Editing a minibinder against an HxlR family transcriptional regulator

The surface this binder covers is mostly helical: a leucine-rich patch with a tryptophan and a tyrosine, bordered by several arginines. It belongs to an HxlR family transcriptional regulator from Actinomycetes, and the binder is a helical minibinder of 78 residues.

Target sequence: MEAALAVLSGRWTTLVLRELIHGPRSYGDLSGALPRLSDKVLSDRLRTMVEQGRAERGETTGFPTRTTYSLTDRGLLLRPLLVELYRTGQGLLDTRGP

Starting binder sequence: SEEEDEEAFADFALWLLASIEDEVAARYGEDGPDRVSRAERVRIAREIRRRNPGINRRHFIVFLIVLLGVSPADALLS

All structures and binding outcomes here are computational estimates, and none has been measured. Each design makes one edit to the best binder so far, called the reference, and the edit is carried forward only if predicted binding improves.

1. Predicted binding verdict for tyrosine in place of Asp11 in the binder: steady. This helix 1 position gives up a salt bridge to target Arg79, and the new ring rests against target His22. One interaction may roughly pay for the other, and the starting binder remains the reference.

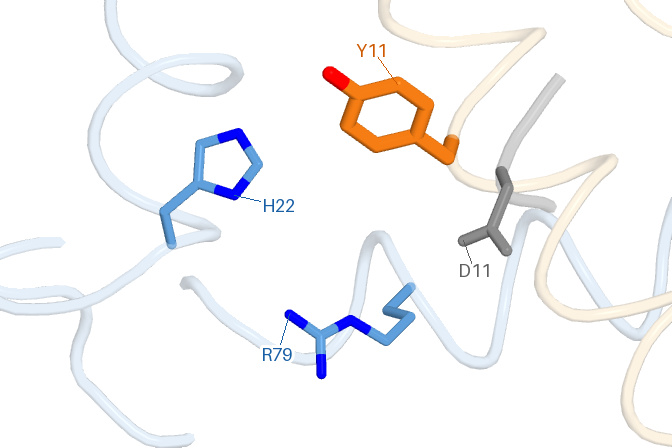
Tyrosine in place of binder Asp11 near target His22 and Arg79, with the old side chain gray, the new one orange and target residues blue. Dashes in these pictures mark polar contacts in a single prediction; the description keeps to bonds found in a majority of the models.

2. Once glutamate is put in place of binder Leu76, the predicted interaction is preserved as in the reference. The leucine, in helix 4, lies against target Leu93 and Arg96, while glutamate keeps only the Leu93 contact. Its methylene groups probably stand in for part of the leucine, but its charge forms no salt bridge with the arginine.

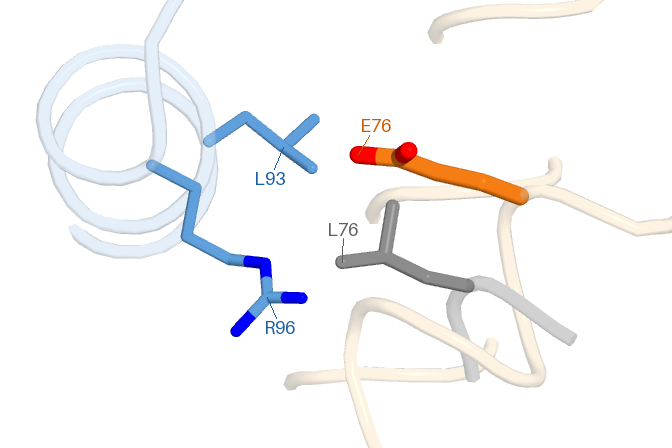
Glutamate in place of binder Leu76, with target Leu93 and Arg96.

3. What is modeled here is methionine in place of binder Arg38, and it appears to leave binding unaffected. Neither side chain keeps up a contact with the target from this spot in helix 2. Elsewhere, binder Asp34 loses its packing and salt bridge with target Arg11, which suggests that pairing is dispensable.

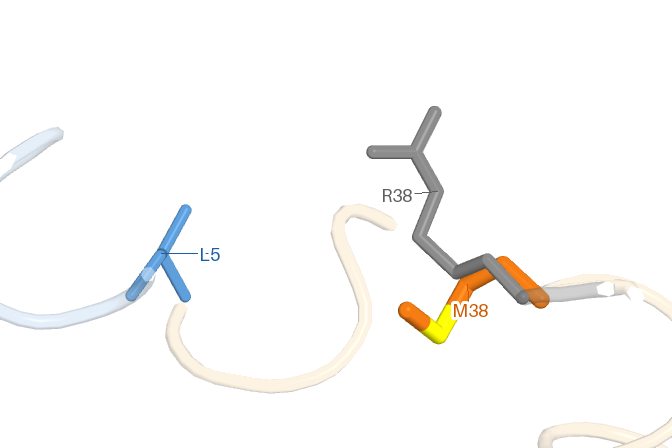
Methionine in place of binder Arg38, with target Leu5.

4. Relative to the reference, glutamate in place of binder Asp22 makes the predicted interaction neither stronger nor weaker. The longer acid keeps the salt bridge from helix 1 to target Arg18 and also reaches target Leu15. Both lengths deliver the same charge to the same partner, which may be why the extra packing makes little difference.

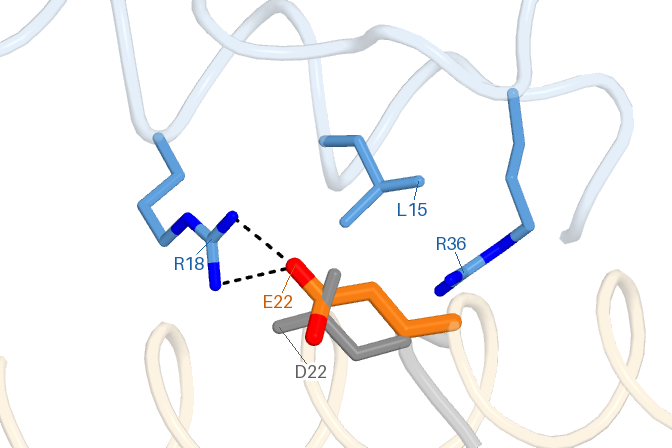
Glutamate in place of binder Asp22, with target Leu15, Arg18 and Arg36.

5. In silico, the design with aspartate in place of binder Ala26 has an affinity on par with the reference. The alanine, late in helix 1, only grazes target Arg36, whereas aspartate forms a salt bridge with it. Binder Asp31 also pairs with target Arg11. Surface charges must shed water to pair up, and that cost may cancel the gain.

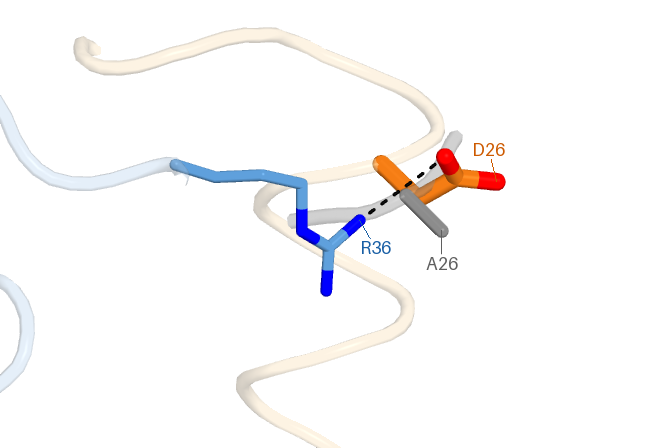
Aspartate in place of binder Ala26, with target Arg36.

6. For alanine in place of binder Val66, the computed binding verdict is no change. Both residues sit against target Leu85 from helix 3, and nearby binder Val62 picks up a contact with target Gln90. A single methyl group seems to be enough at this position.

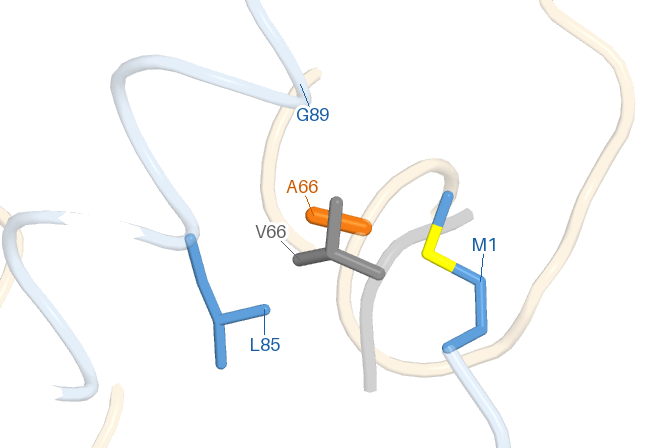
Alanine in place of binder Val66, with target Met1, Leu85 and Gly89.

7. With alanine in place of binder Ile61, the modeled interaction holds at the level of the reference. Shortening this helix 3 side chain removes most of its contact with target Leu93. Binder Ile65 and Leu76 also cover that leucine, so they may make the isoleucine redundant.

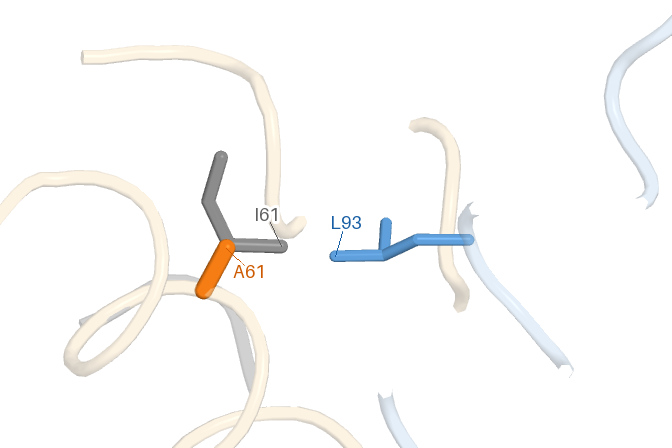
Alanine in place of binder Ile61, with target Leu93.

8. This design models isoleucine in place of binder Glu6, and it appears to impair binding. In the reference, this helix 1 glutamate lies along target Val83, Tyr86 and Arg87 and forms a salt bridge with the arginine. The edited binder cannot be placed reliably on the target, so there are no new contacts to interpret. Lost charge, lost polarity and the bulk of a beta-branched side chain are all candidate causes that this design alone cannot separate.

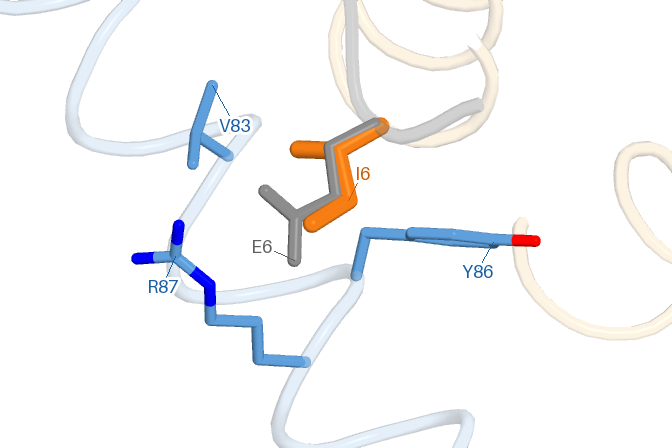
Isoleucine in place of binder Glu6, with target Val83, Tyr86 and Arg87.

9. Compared with the reference, methionine in place of binder Ala18 makes the predicted interaction weaker. The alanine sits directly against target Arg18 in the middle of helix 1. With methionine, the modeled complex is too uncertain to read contacts from. A plausible inference is that the helix approaches too closely here to accommodate a long side chain.

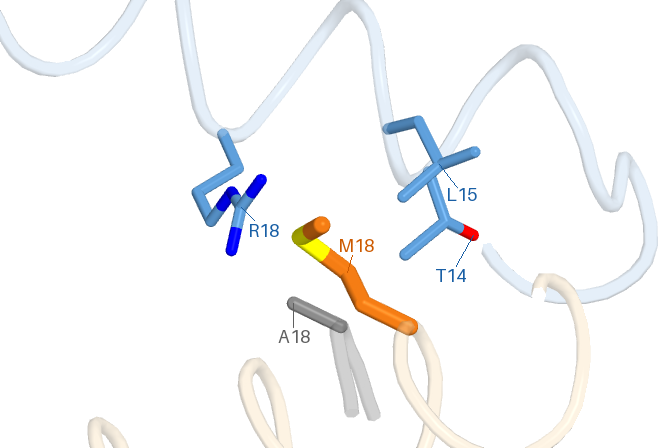
Methionine in place of binder Ala18, with target Thr14, Leu15 and Arg18.

10. Computed affinity with glutamine in place of binder Glu6 is about level with the reference. Glutamine loses the salt bridge but still lies along target Val83, Tyr86 and Arg87. Read alongside the isoleucine design, this suggests that the charge is optional and that a flexible side chain with a polar tip is what suits the position.

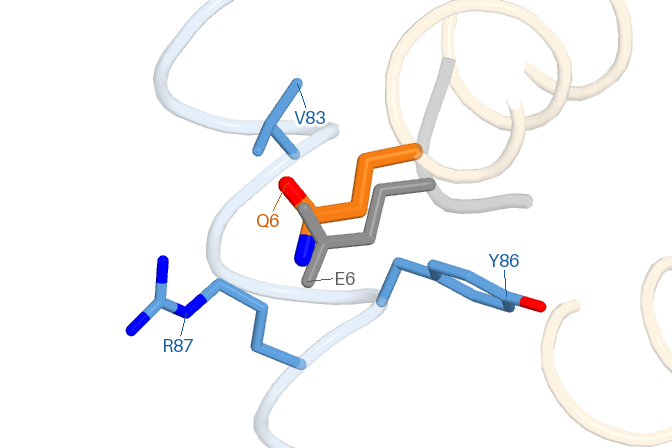
Glutamine in place of binder Glu6, with target Val83, Tyr86 and Arg87.

11. Predicted binding verdict for glutamate in place of Ala73 in the binder: improved. The alanine has no lasting contact with the target, while glutamate reaches from helix 4 to form a salt bridge with target Arg96. Binder Leu17 also gains a contact with target Thr14. The added charge probably helps secure this edge of the interface, and the design becomes the reference.

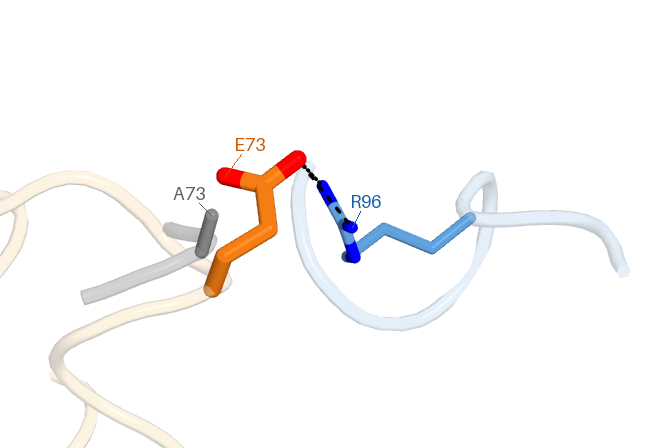
Glutamate in place of binder Ala73, with target Arg96.

12. Once arginine is put in place of binder Asp34, the predicted interaction is undermined. The aspartate, in the loop after helix 1, pairs with target Arg11, and the arginine finds no stable partner. Since design 3 loses the same salt bridge without penalty, the likelier trouble is bringing a positive charge near the target's arginine. The reference keeps Asp34.

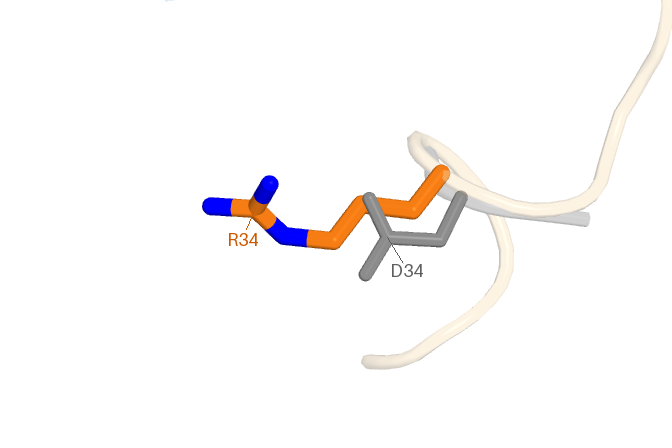
Arginine in place of binder Asp34, with the old binder laid onto the new pose and no target residue close enough to draw.

13. The edit modeled in this case is proline in place of binder Arg58, and it appears to weaken binding. The arginine forms a salt bridge from helix 3 to target Asp94, whereas proline makes no consistent contact. Proline also restricts the backbone and lacks an amide hydrogen, so the cost could come from the missing charge pair, a disturbed helix or both.

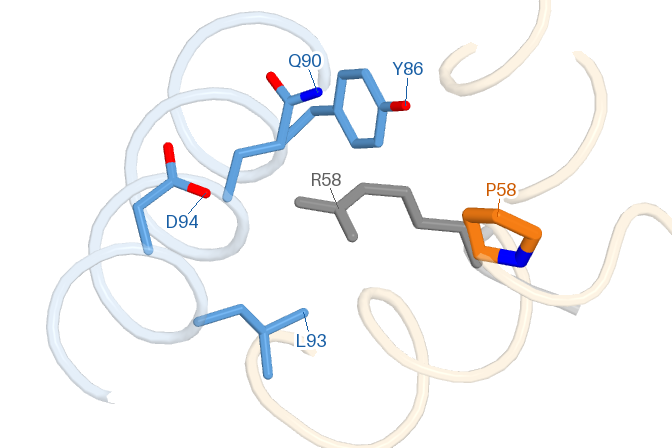
Proline in place of binder Arg58, with target Tyr86, Gln90, Leu93 and Asp94.

14. Relative to the reference, phenylalanine in place of binder Leu14 makes the predicted interaction much stronger. In the reference, this helix 1 leucine touches target Arg18, Ile21 and Leu78. The ring keeps those partners and adds target Thr14 and Leu17, while binder Val24 gains a contact with target Trp12. The larger, flat side chain seems to fill a mostly hydrophobic pocket that leucine leaves partly empty. This design, which also carries Glu73, becomes the reference.

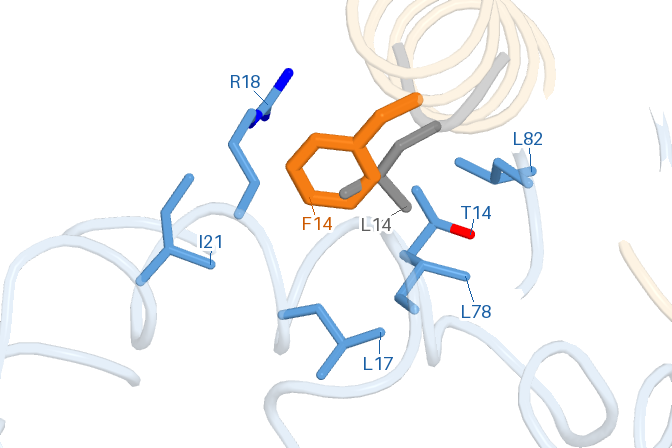
Phenylalanine in place of binder Leu14, with target Thr14, Leu17, Arg18, Ile21, Leu78 and Leu82.

15. In silico, affinity with leucine in place of binder Ala25 improves over the reference. The alanine already meets target Trp12 and Arg36 near the end of helix 1, and leucine holds both while extending to target Leu37. It probably buries more nonpolar surface against these target loops, and it suits a helix well. The edit joins Phe14 and Glu73 in the reference.

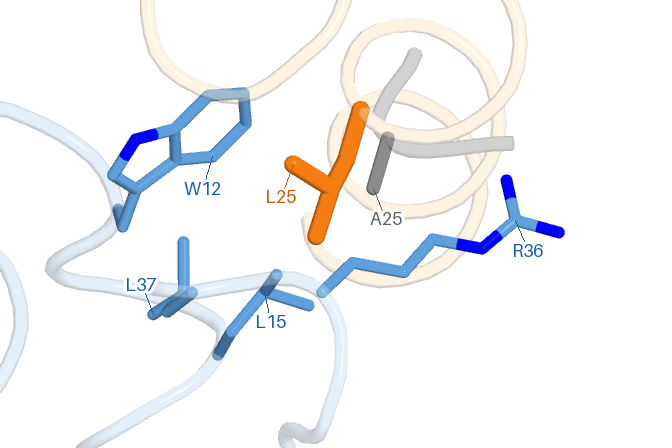
Leucine in place of binder Ala25, with target Trp12, Leu15, Arg36 and Leu37.

16. For asparagine in place of binder Glu7, the predicted binding verdict is steady. The salt bridge from helix 1 to target Arg79 disappears, and the shorter, neutral amide only brushes target Arg79 and Val83. Binder Asp11 also pairs with that arginine, which may cushion the loss. The reference keeps Glu7.

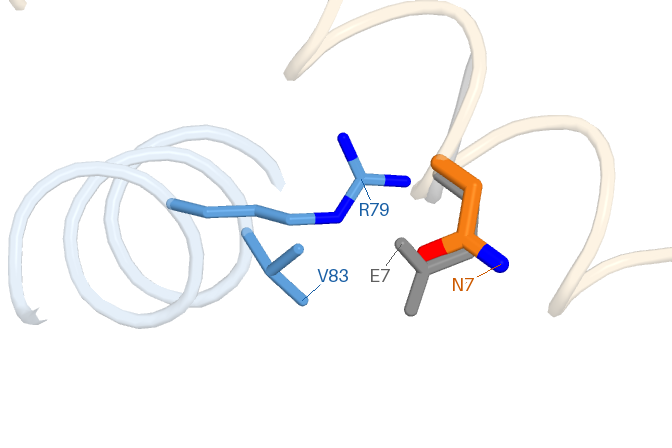
Asparagine in place of binder Glu7, with target Arg79 and Val83.

The best binder overall is design 15, with phenylalanine in place of Leu14, leucine in place of Ala25 and glutamate in place of Ala73. It is predicted to bind far better than the starting binder, and its interface is modeled with confidence.

Its sequence: SEEEDEEAFADFAFWLLASIEDEVLARYGEDGPDRVSRAERVRIAREIRRRNPGINRRHFIVFLIVLLGVSPEDALLS

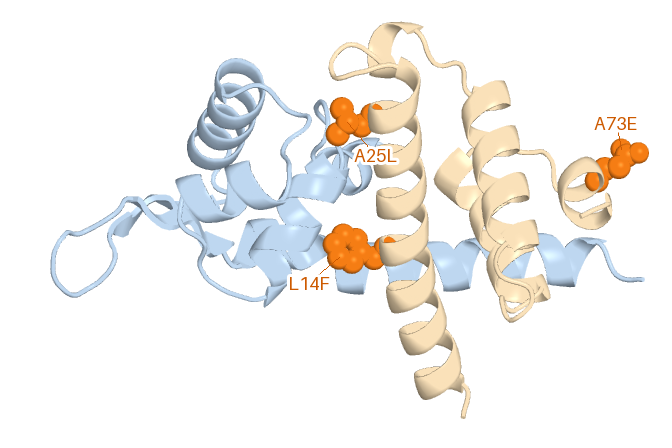
The whole final complex, with the target pale blue, the binder pale orange and the side chains that differ from the start as orange spheres.

So what does this target want from a binder? The predictions chiefly favor fuller hydrophobic packing along helix 1, where there is room for it. That means an aromatic ring at binder position 14, among target Thr14, Leu17, Arg18, Ile21 and Leu78, and a leucine at position 25, against target Trp12, Arg36 and Leu37. Binder position 18 fares better as a small alanine. Binder Phe9 and helix 3 cover the target's stretch from Leu82 to Leu93, where either Ile61 or Val66 of the binder can shrink to alanine with little predicted effect.

Around that core, the predictions favor glutamate or glutamine at binder position 6, arginine over proline at 58 opposite target Asp94, and glutamate at 73 near target Arg96. The Glu73 salt bridge does not persist in the best design's model, so its benefit may reflect general charge complementarity more than one fixed pair. Individual salt bridges are often negotiable: removing one at binder position 7 or 11, or adding one at 26, leaves predicted binding about the same. The choices to avoid, by these predictions, are isoleucine at binder position 6, a long side chain such as methionine at 18, a positive charge at 34 near target Arg11, and proline at 58.